Client: Which surface of the target, bacterial 3-deoxy-8-phosphooctulonate synthase, does this minibinder cover?

Target: MTDIHEASQVAAAAEIVDVLQIPAFLSRQTDLLITAGGTGKAVNLKKGQWMCKEEVVGAVEKLRSSGASQVAVTERGTFFGYNNLVVDMRVFEEIGSSLPVPVFFDGTHSVQRPGISNGSTGGSPEYVPLLVRAAVAAGCGGLYLETHPHPETSPSDSSTMVPLSEMEGVLSSVMSIRTALYPSEQEQ

Starting binder: MIIFDTKDEKAHLIIIIYYSDDDDDDDPATVIARIDSKNKMKILSADEDGADPLLEVVRKFIN

The predicted pose of the binder on its target:
């Protein structure tokens, strides 16, 4: 899966990947959407942080009418006040069931604190497990997570990454919540 | 590969995990897993290079 930034890149990218990803800041670029959909590839639309439901629906319809074989939407947080993102957990039902379209929860980018540092984005990665539990309980279609063995000592920008040591607990919580929502028929 | 199949949306969950460390590799290694309607996890895709520590964690939930 690879990001595409302009329509001229689409044909080359489509030859080497199974999924085209529309970056959040480009999610309203009609020429990009139509060109990506016209490849017939699967397309992941990253929801822009300012977008309302109707704008997301419009973008998905452009992708599908242009020929995209599969479409997903990725929820990555909405601007709220200064230096903050919030996730409306209703999005997984409100957008996910209406089209329908699978809506992924991006735990990594949803805990960003935009505009905190010069040229870099800060984050609150301690909230990723909490928001993952909420999104799974709300019926998200998928999860996107970034993990690092030691994000606190990384020279790279890892301000939103989950420590690898916590990933077992995160995945265990996901399995427990799903069991509560969708009890196994095989055991009955 | 079909990642976004919506035939049974309520019963399926796709999990995409990017693993990064501080080696001079600019590309994170990716693991994609799927939990099915019976709550069984399977790995759909995994980069063979660089994801071994993450795969050790994910494999605890297989079968």
């Amino acid at each position: 899966m690879t990001d595409i930034h302009e329509a001229s890149q689409v044909a080359a990218a489509a030859e080497i990947v199974d999924v085209l990803q529309i970056p959040a800041f480009l999610s309203r670029q009609t020429d990009l959407l139509i060109t990506a959909g016209g490849t017939g590839k699967a397309v992941n639309l990253k929801k822009g942080q300012w977008m309302c439901k109707e704008e997301v629906v419009g973008a998905v319809e452009k992708l599908r009418s242009s020929g995209a074989s599969q479409v997903a939407v990725t929820e990555r947080g909405t601007f709220f006040g200064y230096n903050n993102l919030v996730v409306d957990m209703r999005v997984f039902e409100e957008i996910g069931s209406s089209l329908p379209v699978p809506v992924f929860f991006d735990g990594t980018h949803s805990v960003q604190r935009p505009g905190i540092s010069n040229g870099s984005t800060g984050g609150s990665p301690e909230y990723v497990p909490l928001l993952v539990r909420a999104a799974v309980a709300a019926g998200c279609g998928g999860l996107y997570l970034e993990t690092h063995p030691h994000p606190e000592t990384s020279p790279s920008d890892s301000s939103t990454m989950v420590p690898l040591s916590e990933m077992e607990g995160v995945l265990s919580s996901v399995m427990s919540i799903r069991t509560a929502l969708y009890p196994s028929e095989q055991e009955q | 590969m079909i990642i976004f199949d919506t035939k049974d949306e309520k019963a399926h969950l796709i999990i995409i995990i990017y693993y990064s460390d501080d080696d001079d590799d600019d590309d994170p290694a990716t693991v994609i897993a799927r939990i099915d309607s019976k709550n069984k996890m399977k790995i759909l895709s995994a980069d063979e290079d660089g994801a071994d520590p993450l795969l050790e964690v994910v494999r605890k939930f297989i079968n």

Consultant: Its first strand pairs with the target strand running from Leu143 to Thr147, while its helix lies against the target helix bearing Met167 and Leu171. All structures and binding effects here are computed, not measured.

Client: I'll name binder mutations and the target residues each position touches. What about Ser20Leu + Asp36Gln + Leu54Asp? The backbones of Ser20 and Asp36 bond to Thr147 and Arg178, Ser20 also touches Met161, and Leu54 meets Leu164.

Consultant: This mutant is predicted to diminish binding sharply, and no reliable bound arrangement emerges. Putting a charge against hydrophobic Leu164 may be costly, but any of the three could be responsible.

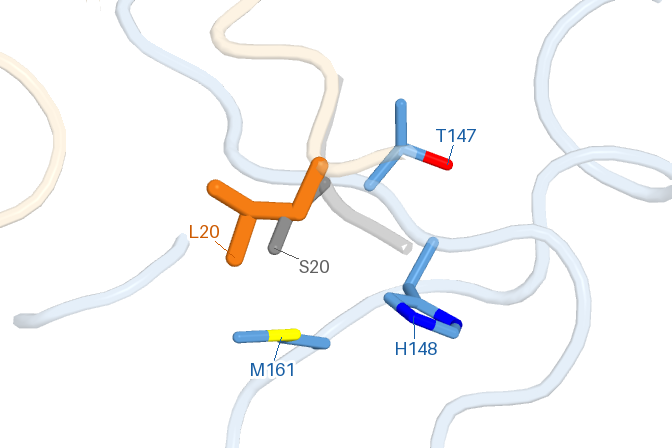
Ser20Leu near target Thr147, His148 and Met161, with the old side chain gray, the new one orange and target residues blue. The close-ups each come from a single predicted structure, whose polar contacts are dashed; some don't hold up in repeat predictions, and the text doesn't count them.

Client: And Ile14Lys + Ile17Leu + Asp22Pro? Ile14 rests on Phe104 and pairs with Gly141 and Leu143, Ile17 touches Met167, and Asp22 hydrogen-bonds to His148 and Ser154.

Consultant: It scores level with the parent sequence. Lys14 keeps those contacts, Leu17 adds Leu145, and Pro22 trades hydrogen bonds for packing against His148 and Pro149. The preserved strand pairing may explain the tolerance.

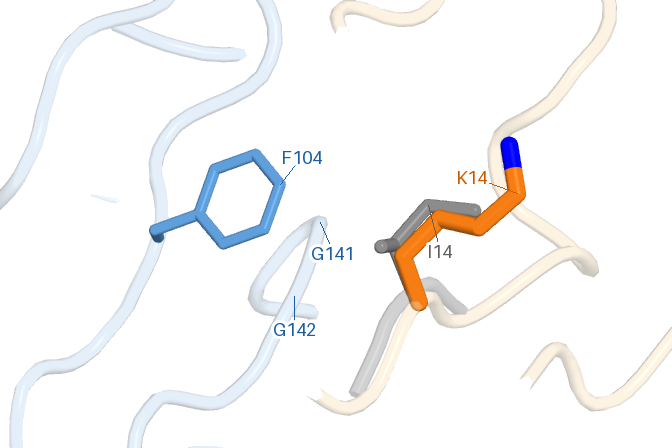
Ile14Lys beside target Phe104, Gly141 and Gly142.

Client: Ile3Arg + Phe4Leu + Lys60Leu? Ile3 grazes Val19 and Gln70, Phe4 nestles among residues including Val19, Ala72 and Phe104, and Lys60 forms a salt bridge with Glu168.

Consultant: Predicted binding hardly moves. Leu4 retains only Gln70, which Arg3 brushes, and Leu60 touches Glu168 without the charge pairing. The contacts don't explain why these losses cost so little.

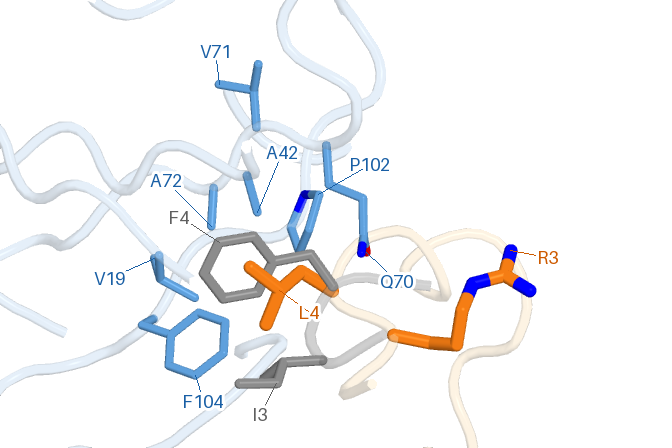
Phe4Leu and Ile3Arg near target Val19, Gln70, Ala72 and Phe104.

Client: What of Ser20Tyr, at the serine that pairs with Thr147 and touches Met161?

Consultant: It is an equally good predicted binder. Tyrosine keeps both contacts, reaches His148 and hydrogen-bonds to Glu146, while binder Leu54 loses target Leu164. Extra contact need not bring a gain.

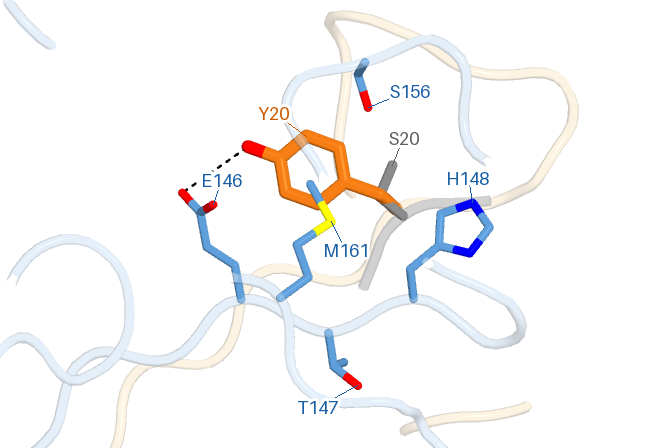
Ser20Tyr among target Glu146, Thr147, His148 and Met161.

Client: Ile2Leu + His12Leu + Val58Gly? Ile2 only skims Gln70, His12 skims Gly141 and Arg178, and Val58 skims Leu171.

Consultant: Again the prediction is about the same. Leu2 settles against Gln70, and Leu12 against Cys140, Leu143 and Arg178, while Gly58 stays marginal. Binder Leu13 gives up Cys140, so contacts may mostly be redistributed.

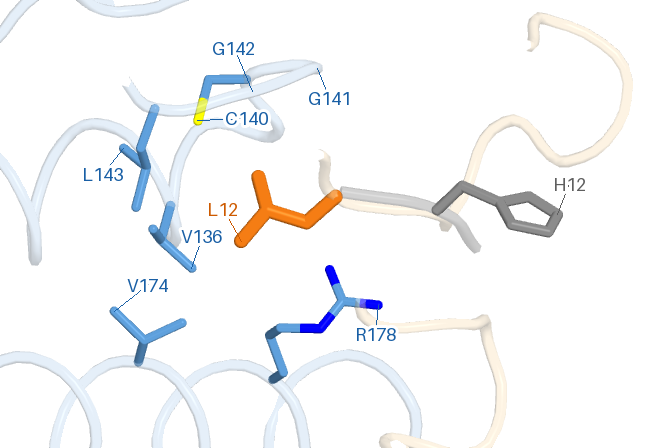
His12Leu near target Cys140, Gly142, Leu143 and Arg178.

Client: Tyr18Lys? The tyrosine lies against Tyr144 and Glu146, its backbone paired with Leu145 and Thr147.

Consultant: This is predicted to boost binding, and it becomes the parent sequence. Lys18 keeps the pairing and the Tyr144 contact. A positive charge may suit the neighborhood of target Glu146, though no salt bridge appears.

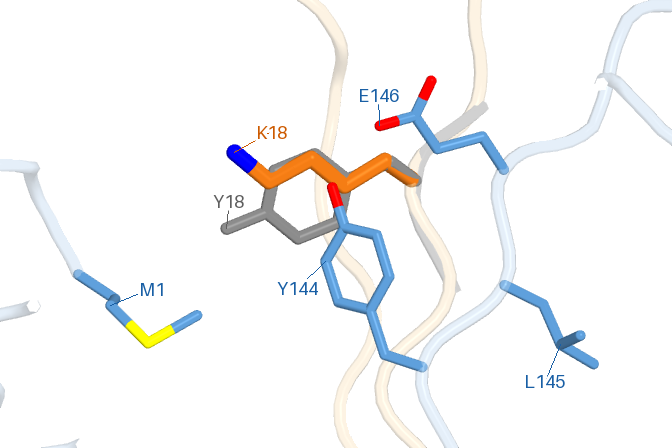
Tyr18Lys beside target Met1, Tyr144, Leu145 and Glu146.

Client: How does Ser20Tyr fare in this background, where the serine just pairs with Thr147?

Consultant: It scores alongside the parent sequence. The ring again reaches Glu146, His148 and Met161, while binder Asp21 loses target Pro149. The larger side chain seems to fit without clear benefit.

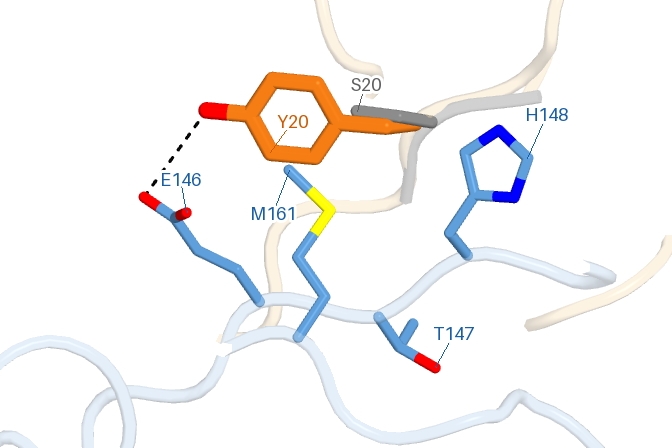
Ser20Tyr near target Glu146, Thr147, His148 and Met161.

Client: Asp5Tyr + Ile15Arg + Asp24Ser? Asp5 brushes Pro102, Ile15 sits against Leu143, and Asp24 has no lasting partner.

Consultant: That mutant is a poorer predicted binder, and it shifts on the target. Arg15 takes up backbone bonds to Leu143 and Leu145 and touches Tyr144, while the other two contribute little contact. Arginine may disturb the strand's alignment by avoiding a hydrophobic spot, though it isn't tested alone.

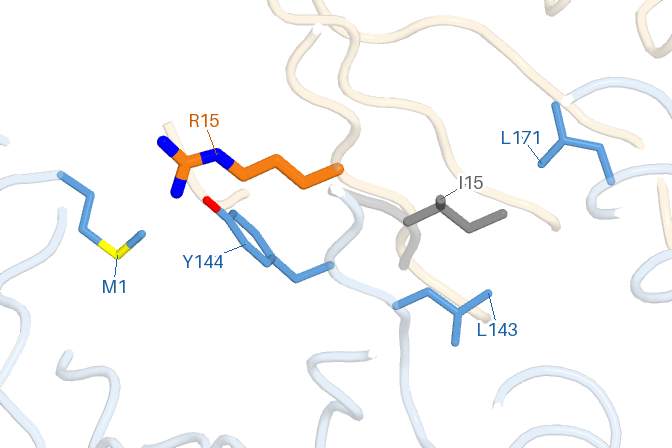
Ile15Arg near target Met1, Leu143, Tyr144 and Leu171.

Client: Lys40Gln, where the lysine makes no persistent contact?

Consultant: Predicted binding is essentially unchanged. Glutamine finds no partner either, consistent with a position outside the interface.

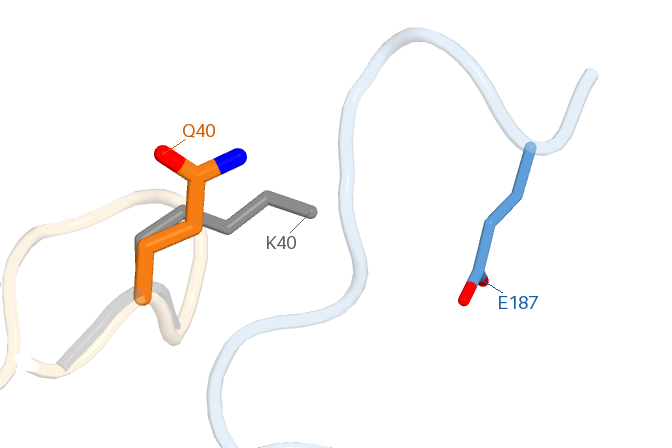
Lys40Gln with target Glu187.

Client: Ile14Leu + Asp21Lys + Asn39Glu? Ile14 rests on Phe104, Asp21 touches Pro149, and Asn39 hydrogen-bonds to Arg178 and the backbone of Tyr182.

Consultant: This scores below the parent sequence. Leu14 preserves its contacts, and Lys21 swaps Pro149 for a backbone bond to His148. Glu39 touches Arg178 and Thr179 but loses both hydrogen bonds. That could be the cost, since glutamate cannot donate to a backbone carbonyl as asparagine can.

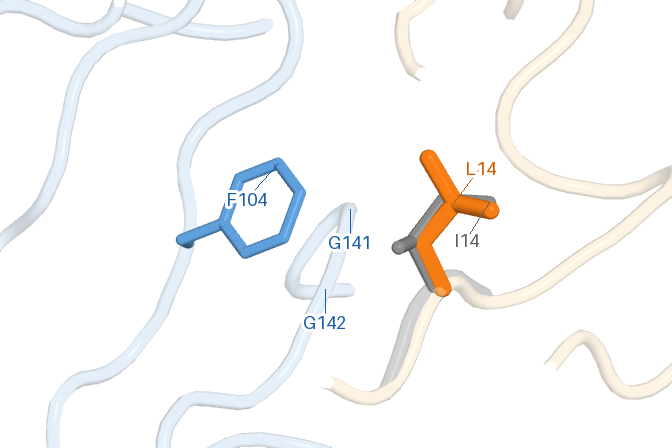
Ile14Leu beside target Phe104, Gly141 and Gly142.

Client: Leu13Phe + Ser20Tyr + Asp21Ser? Leu13 lies among Cys140, Gly142, Leu143 and Arg178, Ser20 pairs with Thr147, and Asp21 meets Pro149.

Consultant: Here we get a better predicted binder, and all three mutations join Lys18 in the parent sequence. Phe13 additionally reaches Val136, Gly141 and Val174, Tyr20 covers Glu146, His148 and Met161, and Ser21 grazes His148. Fuller filling of the hydrophobic pocket at position 13 is plausible, since Ser20Tyr alone is neutral, but Ser21 or the combination could matter.

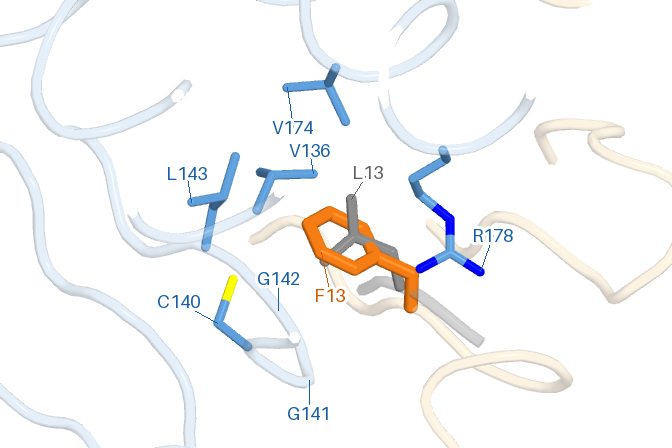
Leu13Phe among target Val136, Cys140, Leu143, Val174 and Arg178.

Client: Ile3Tyr? The isoleucine now touches Asp18, with a backbone bond to Gln70.

Consultant: The prediction stays about level. Tyrosine adds a hydrogen bond to Asp18 and reaches Val19 and Ala42, but contacts from this possibly flexible tail seem to count for little.

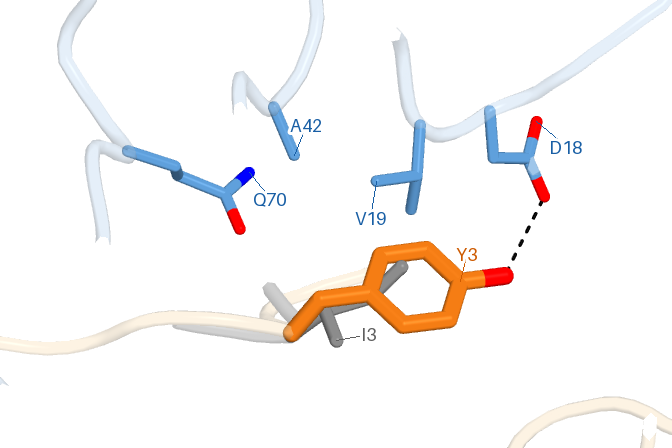
Ile3Tyr beside target Asp18, Val19, Ala42 and Gln70.

Client: Met41Gln, at a methionine that scarcely reaches Met175?

Consultant: The change is predicted to diminish binding. Glutamine's contact is just as faint, but binder Asn39 loses its bond to target Tyr182 and turns toward Met175 and Thr179. Methionine may help hold this part of the binder in place.

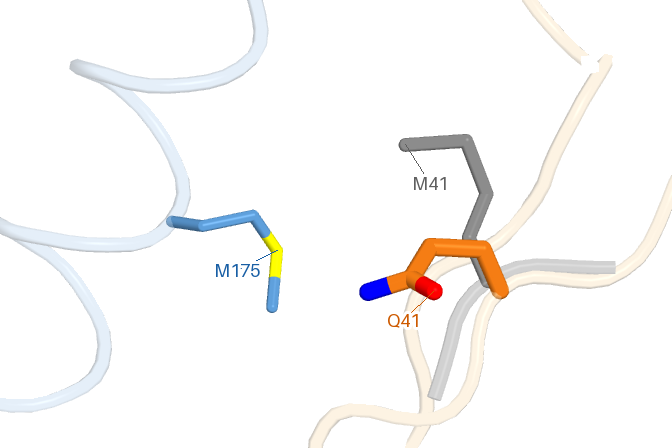
Met41Gln near target Met175.

Client: Ile3Tyr + Ala11Arg + Ile14Thr? Ile3 contacts Asp18 and Gln70, Ala11 has no stable partner, and Ile14 still rests on Phe104.

Consultant: It scores much like the parent sequence. Tyr3 bonds to Asp18, Arg11's backbone bonds to Arg178, and Thr14 retains packing and pairing. Position 14 appears undemanding about its side chain.

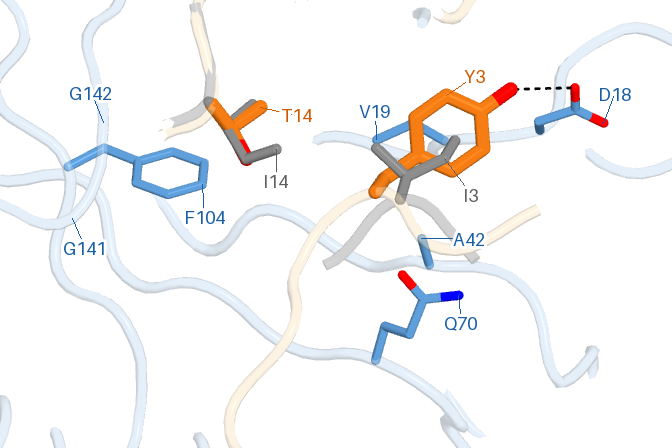
Ile14Thr and Ile3Tyr near target Asp18, Val19, Phe104 and Gly141.

Client: Thr6Val + Phe13His + Ile14Thr? Thr6 brushes Pro102, Phe13 fills the pocket between Val136 and Arg178, and Ile14 touches Phe104 and pairs with Gly141 and Leu143.

Consultant: Predicted binding shows no real change. Val6 lies along Pro100, Val101 and Pro102, and Thr14 loses the Gly141 bond. His13 sheds hydrophobic contacts but hydrogen-bonds to Arg178 and the Cys140 backbone. Gains may offset losses, so phenylalanine is apparently not essential.

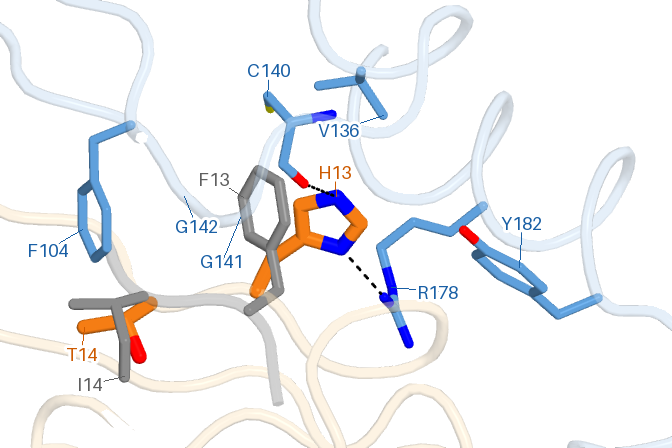
Phe13His and Ile14Thr near target Phe104, Val136, Cys140 and Arg178.

Client: Which design comes out best overall?

Consultant: The one carrying Leu13Phe + Tyr18Lys + Ser20Tyr + Asp21Ser. It is a better predicted binder than the start, with a confidently modelled interface.

Final binder: MIIFDTKDEKAHFIIIIKYYSDDDDDDPATVIARIDSKNKMKILSADEDGADPLLEVVRKFIN

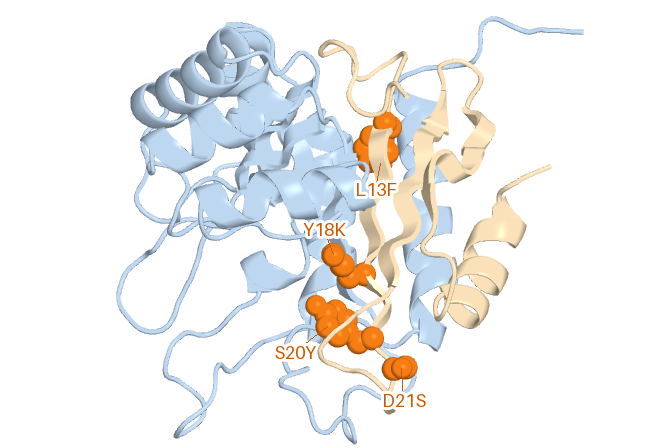
The final complex, with the target pale blue, the binder pale orange and side chains that differ from the start as orange spheres.

Client: So what does this target want?

Consultant: The predictions favor a binder strand whose backbone, at positions 14, 16, 18 and 20, pairs with the target from Gly141 to Thr147. Lysine is preferred over tyrosine at 18, the only gain traced to a single mutation. They also favor the combination of Phe13, Tyr20 and Ser21, with a ring at 13 in the pocket beside target Arg178. Hydrophobic binder residues Ile15, Ile17, Val57 and Phe61 cover the target helix from Leu164 to Met175. Positions 3, 14 and 40 tolerate variety.

Keep binder Met41 rather than glutamine. More tentatively, since the evidence comes from combined mutations, keep Asn39's hydrogen bonding and avoid charges at binder positions 15 and 54.